Scientist: The target is a putative gamma-glutamylcyclotransferase from Pseudomonadota, and its site mixes greasy side chains with acidic and basic ones. How does a minibinder cover the grease without stranding a charge?

The target sequence is: MDHCFTYGSLMCEDIFTAVTGLVLRPEAAVLEGYARHPVIGTDYPGVRRRDGARVPGRLYRNVSPAGVAYLDRFEGDEYRRERLEVTLCDGHTVAAWVYVFDTAQGHRLDAGPWDFEHFLREGKARFLLRHPPAPL

The starting binder is: MEKLLKIFKSPELKIIIKIFSFIAKKIVKKARKNPEFAKKNEETLIKIARYSAQIEVLIFLIKESGDNSEEDKKLIKEFEKYKKELKEELLKLN

Structure prediction before any mutation:
């Protein structure tokens, strides 16, 4: 059973469960050494290595192998799944899968920060309309 | 974007969602009563859990992108019923 760190749309529990079929309670965590940026022309983000930066996110513990397979399909070829350490609120670190944006596609990341609160207010509905519950 | 929401509110899709939710609920109830059936159909039960969460996402979309009409309110209430019943059955499975 593996942990998954999320930093974009999957921070939303409803989206996470719609993708994986798992009902898991996430917890706050931070990915050190990476920066989170918008993917140009979309409502979702990618992370790339950036010394001194940090990415706030949510950790889902004990994601089943089937759940990871569904996540791989959802993330597609824009991301690479890497095993990285993330820091919990109590300062402990745990290893977790992280979907890091493909470095070959790095030109597709905007320079500014990706704002999760803005996503919740403005981008989530648009994102879900572009990625409707499938297959329905 | 409004085109996709219009499709989700169509009479055809509403009927499909009603039927799928009914069938999914029956499958989960059978799995609760029959451990061998549950084990044999584990992948199907995972897909049903995903479907249940997708109904919740659909409710969110109607609330956020709809026009708050009486038709929208009735649709939301109906879908919330299907989602609630299915989720309750899924929680009892383990």
């Amino acid at each position: 059973m593996d942990h998954c760190f999320t930093y974009g749309s999957l921070m939303c529990e409803d989206i996470f469960t719609a993708v994986t079929g798992l009902v898991l309670r996430p917890e706050a965590a931070v990915l050190e050494g990476y920066a989170r940026h918008p993917v140009i022309g979309t409502d979702y983000p990618g992370v790339r290595r950036r010394d001194g930066a940090r990415v706030p996110g949510r950790l889902y513990r004990n994601v089943s192998p089937a759940g990871v397979a569904y996540l791989d399909r959802f993330e597609g070829d824009e991301y690479r799944r890497e095993r990285l350490e993330v820091t919990l609120c109590d300062g402990h670190t745990v290893a977790a899968w992280v979907y890091v944006f493909d470095t070959a596609q790095g030109h597709r990341l905007d320079a500014g920060p990706w704002d999760f609160e803005h996503f919740l207010r403005e981008g989530k509905a648009r994102f879900l309309l572009r990625h409707p519950p499938a297959p329905l | 974007m409004e085109k996709l929401l219009k499709i989700f509110k169509s009479p055809e899709l509403k009927i499909i969602i009603k039927i799928f939710s009914f069938i999914a609920k029956k499958i989960v109830k059978k799995a609760r009563k029959n451990p061998e059936f549950a084990k044999k159909n584990e992948e199907t039960l995972i897909k049903i859990a995903r479907y249940s969460a997708q109904i919740e996402v659909l409710i969110f979309l109607i609330k956020e992108s709809g026009d708050n009409s009486e038709e929208d309110k009735k649709l939301i209430k109906e879908f919330e019923k299907y989602k609630k019943e299915l989720k309750e059955e899924l929680l009892k499975l383990n």

Colleague: All the structures and effects here are computed, not measured, and are judged at the modelled interface. The starting binder, our first parent, has no reliably predicted placement on the target.

Scientist: What happens with binder alanine 53 to glutamate?

Colleague: Predicted binding is weaker. The substitution adds bulk and charge to the third helix, but neither version docks convincingly, so contacts cannot tell us why.

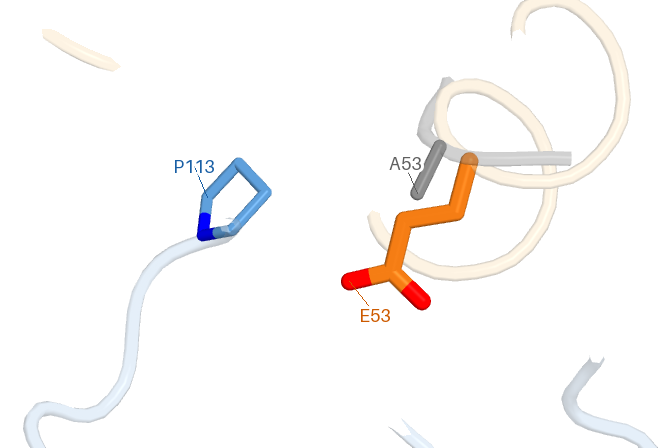
Alanine 53 to glutamate near target Pro113, with the old binder overlaid on the new pose, the old side chain gray, the new orange and target residues blue. Dashes in these pictures mark polar contacts in a single prediction; the text goes by what most predictions agree on, which may be fewer bonds.

Scientist: And methionine 1 to alanine, lysine 47 to glutamate and tyrosine 51 to histidine, together?

Colleague: Computed binding is about the same. With the chain's first residue and two third-helix positions altered, the placement remains uncertain. The parent stays.

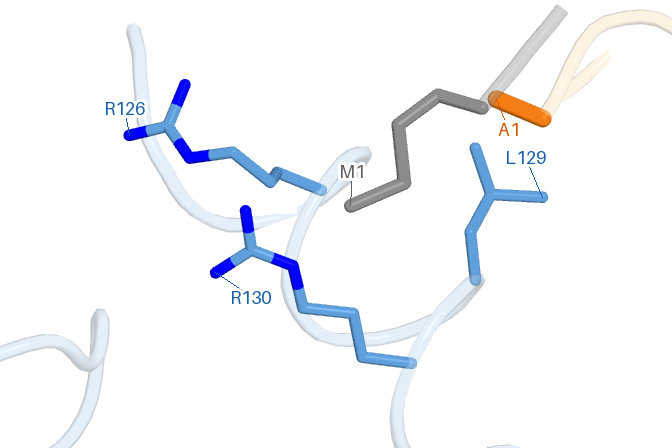
Methionine 1 to alanine, with target Arg126, Leu129 and Arg130.

Scientist: What about leucine 61 to glutamate?

Colleague: That is predicted to weaken binding. An acid replaces a hydrophobic side chain on the third helix, again with no dependable pose to explain the result.

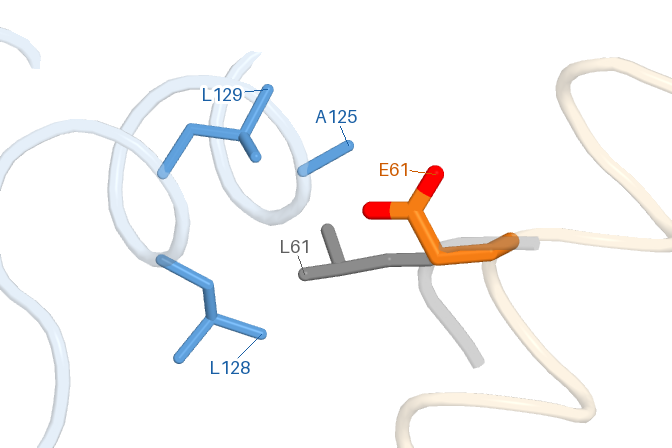
Leucine 61 to glutamate, with target Ala125, Leu128 and Leu129.

Scientist: Suppose we combine phenylalanine 8 to tyrosine, alanine 53 to histidine and valine 57 to arginine?

Colleague: This mutant is expected to be a weaker binder. All three substitutions add polarity, one in the first helix and two in the third, but the docking is unresolved and none can be singled out.

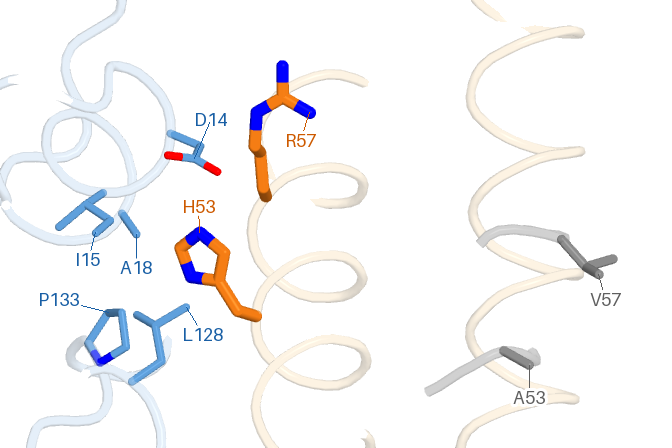
Alanine 53 to histidine and valine 57 to arginine, old binder overlaid on the new pose, with target Asp14, Ile15, Ala18, Leu128 and Pro133.

Scientist: How does arginine 50 to glycine fare?

Colleague: Computed binding goes down. Glycine removes a long side chain and tends to loosen helices, which might matter in the third helix, though there is no trustworthy pose to check.

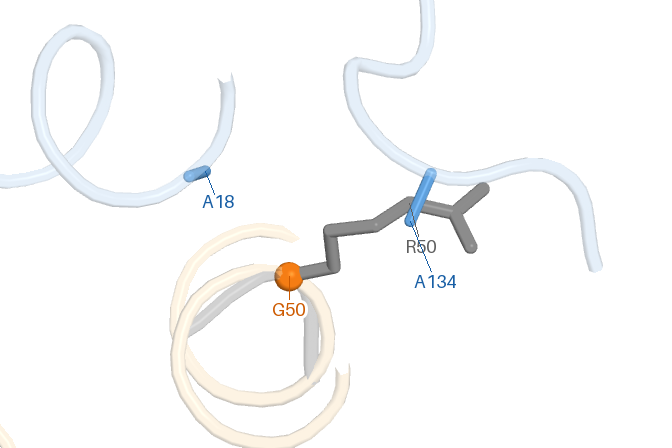
Arginine 50 to glycine, with target Ala18 and Ala134.

Scientist: What of isoleucine 55 to leucine with valine 57 to methionine?

Colleague: Predicted binding is far stronger, and this becomes the parent. The binder now has a defined placement, with Met57 lying against target Asp14, Ile15, Leu128 and Pro133. Leu55, on the same helix, makes no lasting target contact. Methionine's long, flexible side chain plausibly reaches a largely hydrophobic patch that valine cannot, although the substitutions come as a pair and Leu55 could help indirectly.

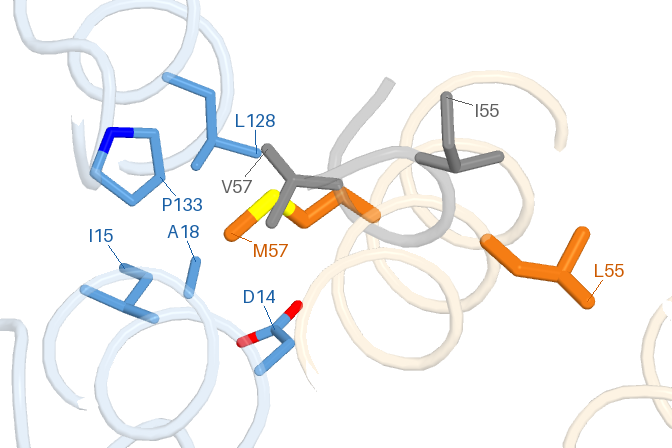
Valine 57 to methionine and isoleucine 55 to leucine, with target Asp14, Ile15, Ala18, Leu128 and Pro133.

Scientist: And aspartate 67 to glutamate?

Colleague: It is superior by the score, so Glu67 is carried forward. Neither acid at this loop position touches the target consistently. Elsewhere, binder Gln54 gains contact with target Leu136, so a subtle shift in placement is possible, but there is no direct explanation.

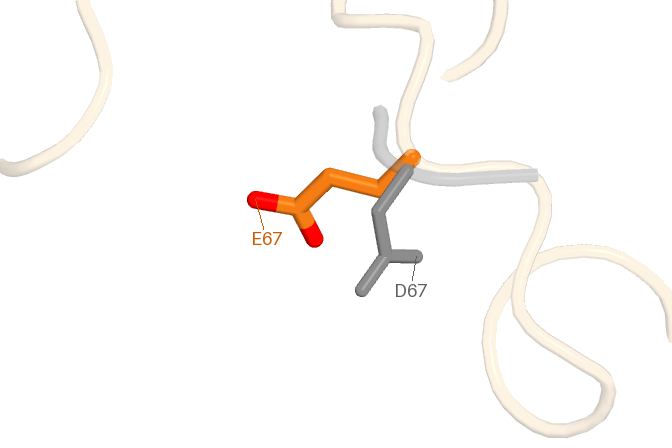
Aspartate 67 to glutamate, with no target residue near enough to draw.

Scientist: What does asparagine 94 to methionine do?

Colleague: It is predicted to weaken binding. Asn94, at the binder's tail, hydrogen-bonds to the backbone of target Val23. Methionine instead rests against target Leu22 and Val23, and that nonpolar contact apparently does not repay the lost bond.

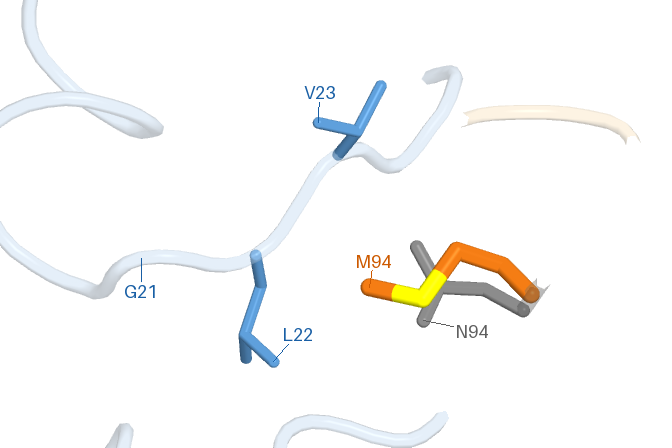
Asparagine 94 to methionine, with target Gly21, Leu22 and Val23.

Scientist: How about isoleucine 46 to serine plus alanine 49 to serine?

Colleague: Computed binding goes down. On the third helix, position 46 only grazes target Gly21 either way. Ala49 sits snugly on that glycine, whereas Ser49 merely brushes it and target Thr17 and Val23. Binder Arg50 also loses its packing against target Ala18 and Tyr70. This stretch seems to seat less well, and either serine could be responsible.

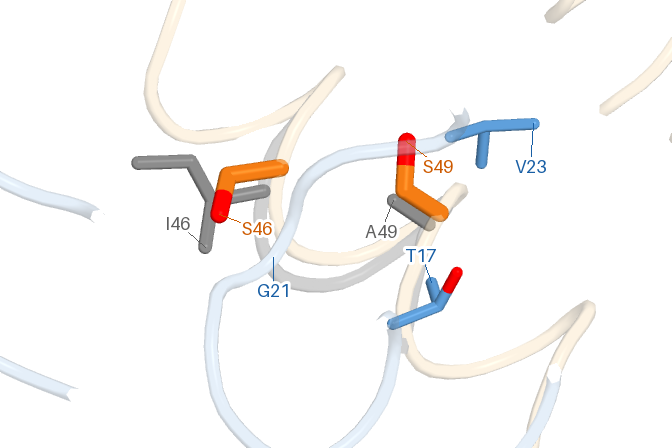
Alanine 49 to serine and isoleucine 46 to serine, with target Thr17, Gly21 and Val23.

Scientist: And methionine 57 to phenylalanine?

Colleague: The mutant is inferior by the score. Phenylalanine keeps methionine's partners on the target, Asp14, Ile15, Leu128 and Pro133, and adds Ala18. The contacts alone don't account for the drop; perhaps a rigid ring fits less comfortably than a flexible chain.

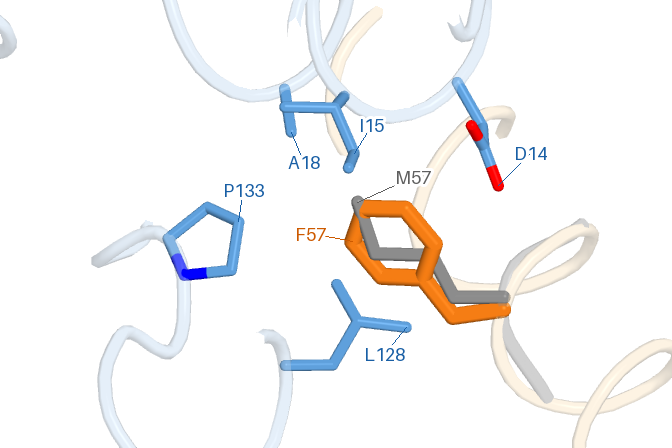
Methionine 57 to phenylalanine, with target Asp14, Ile15, Ala18, Leu128 and Pro133.

Scientist: What about leucine 61 to methionine?

Colleague: Predicted binding is weaker. Leu61 leans on target Ala125, and methionine reaches Leu128 as well, so lost contact is not the explanation. Since glutamate is also disfavored here, the position may prefer leucine's branched shape as well as its hydrophobicity.

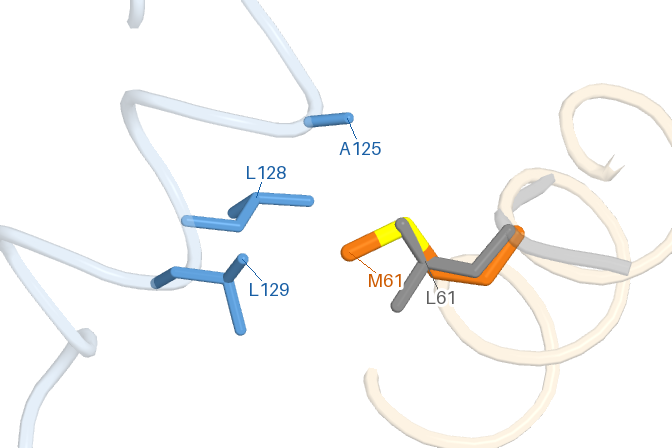
Leucine 61 to methionine, with target Ala125, Leu128 and Leu129.

Scientist: What happens with lysine 87 to glycine?

Colleague: Computed binding goes down sharply. From the fourth helix, Lys87 forms a salt bridge with target Glu13 and lies against Val23; glycine does neither. Binder Met57 picks up target Ala18, but binder Gln54 and Leu91 lose target Leu136 and Leu24, respectively. Lysine probably contributes both its charge and its hydrocarbon stem, and glycine may also destabilize the helix.

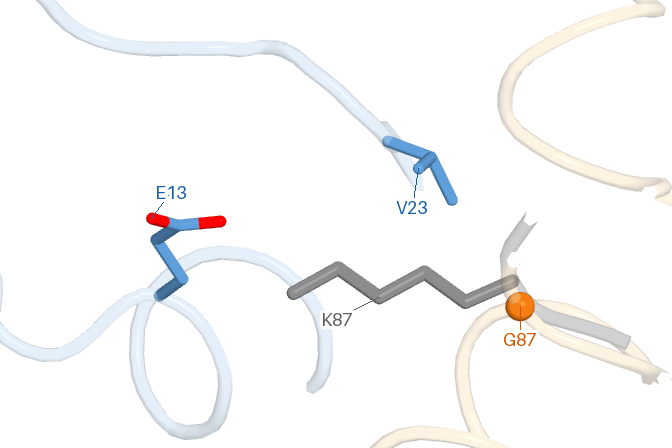
Lysine 87 to glycine, with target Glu13 and Val23.

Scientist: And phenylalanine 60 to aspartate?

Colleague: This is expected to be a much weaker binder. Phe60, on the third helix, covers target Lys124, Ala125 and Leu128. Aspartate gives that up and puts negative charge near target Asp14. Binder Ala53 and Glu56 lose their packing on Asp14, and Gln54 loses target Leu136. New contacts, such as binder Leu4 with target Leu129, do not compensate. Lost hydrophobic cover and repulsion probably both contribute.

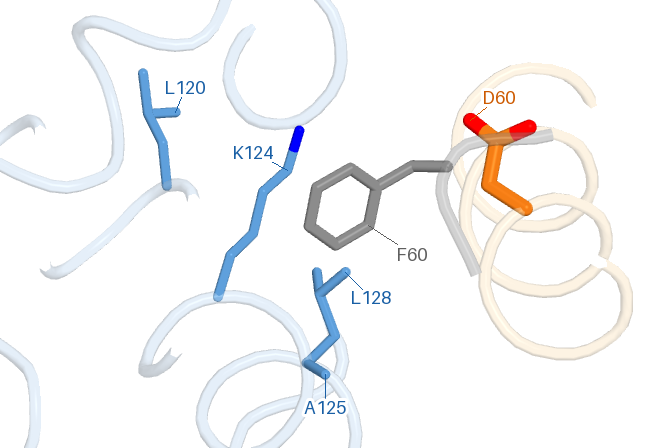
Phenylalanine 60 to aspartate, with target Leu120, Lys124, Ala125 and Leu128.

Scientist: Suppose we combine leucine 13 to isoleucine, alanine 24 to valine and glutamate 64 to glutamine?

Colleague: Predicted binding is stronger, and all three enter the parent. Binder positions 13 and 24, in the second helix, have no persistent target contact before or after. On the third helix, Glu64 only skims target Arg121, while Gln64 hydrogen-bonds to its backbone. That is the likeliest cause, though this mutant cannot separate the three.

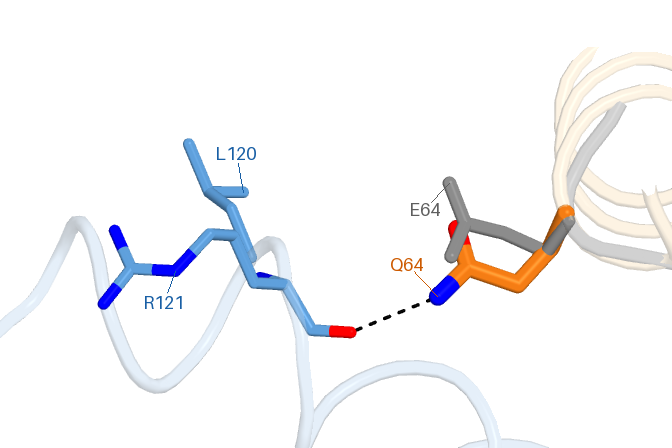
Glutamate 64 to glutamine, with target Leu120 and Arg121.

Scientist: How does leucine 61 to glutamine with asparagine 94 to aspartate fare?

Colleague: The pair is predicted to weaken binding greatly. In the parent, Leu61 contacts target Ala125 and Asn94 bonds to the target's Val23 backbone; the mutant has no reliable placement at all. Making a hydrophobic contact polar could hurt, as could swapping an amide for an acid, and the blame cannot be divided.

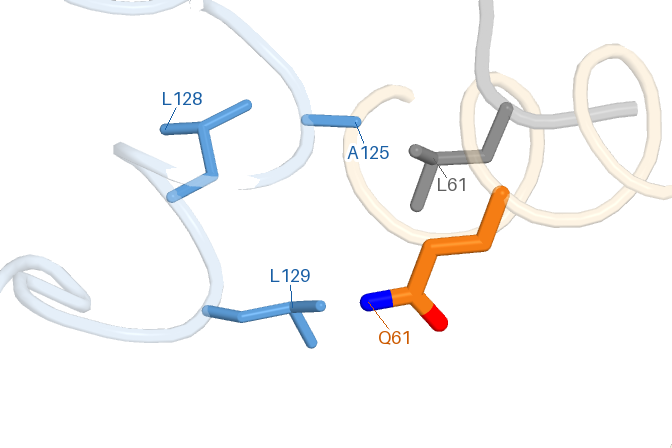
Leucine 61 to glutamine, with target Ala125, Leu128 and Leu129.

Scientist: And glutamine 64 to glutamate?

Colleague: Computed binding goes down. The hydrogen bond to the target's Arg121 backbone disappears, leaving only glancing contact with Leu120 and Arg121. This reversal isolates position 64 and supports glutamine's part in the earlier gain. Its amide can donate a hydrogen bond to a backbone carbonyl and a carboxylate cannot, which may outweigh having an arginine nearby.

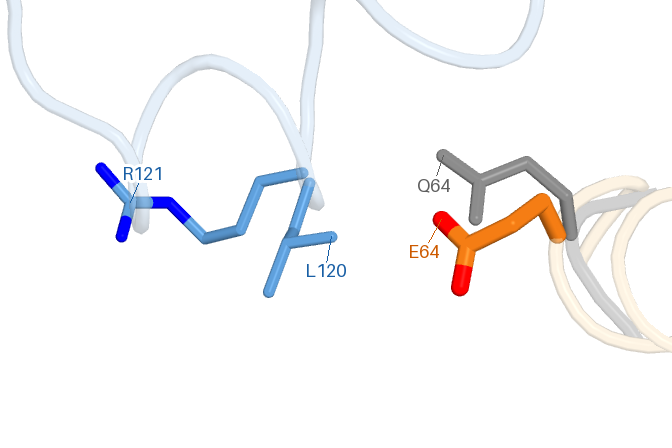
Glutamine 64 to glutamate, with target Leu120 and Arg121.

Scientist: Which design is best overall?

Colleague: The parent carrying Ile13, Val24, Leu55, Met57, Gln64 and Glu67. Its predicted binding is far stronger than the starting binder's, and its interface is confidently modelled.

Its sequence is: MEKLLKIFKSPEIKIIIKIFSFIVKKIVKKARKNPEFAKKNEETLIKIARYSAQLEMLIFLIKQSGENSEEDKKLIKEFEKYKKELKEELLKLN

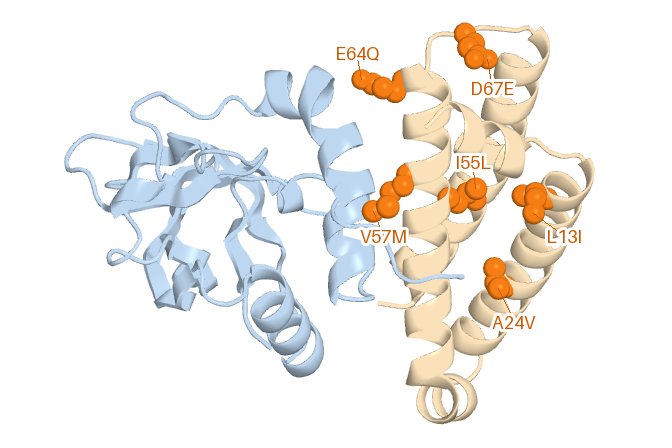
The final complex, with the target pale blue, the binder pale orange and side chains that differ from the start as orange spheres.

Scientist: So what does this target want from a binder?

Colleague: The predictions favor a hydrophobic face on the binder's third helix: flexible Met57 against target Ile15, Leu128 and Pro133, aromatic Phe60 over Lys124, Ala125 and Leu128, and branched Leu61 on Ala125. Small binder residues, Ala49 and Ala53, sit close to target Gly21 and Ala18, respectively.

Around that face, they favor specific polar partners. Binder Arg50 bonds to the target backbone at Ala18 and Val19, Gln64 at Arg121, and Asn94 at Val23. Binder Lys87 pairs with target Glu13, while Leu90 and Leu91 help cover target Val23.

They disfavor acids at binder positions 53, 60, 61 and 64, glycine at 50 or 87, and trading the amide at 94 for a greasy side chain. Extra contact is no guarantee either: Phe57 and Met61 each touch more of the target, yet both are predicted to bind more weakly.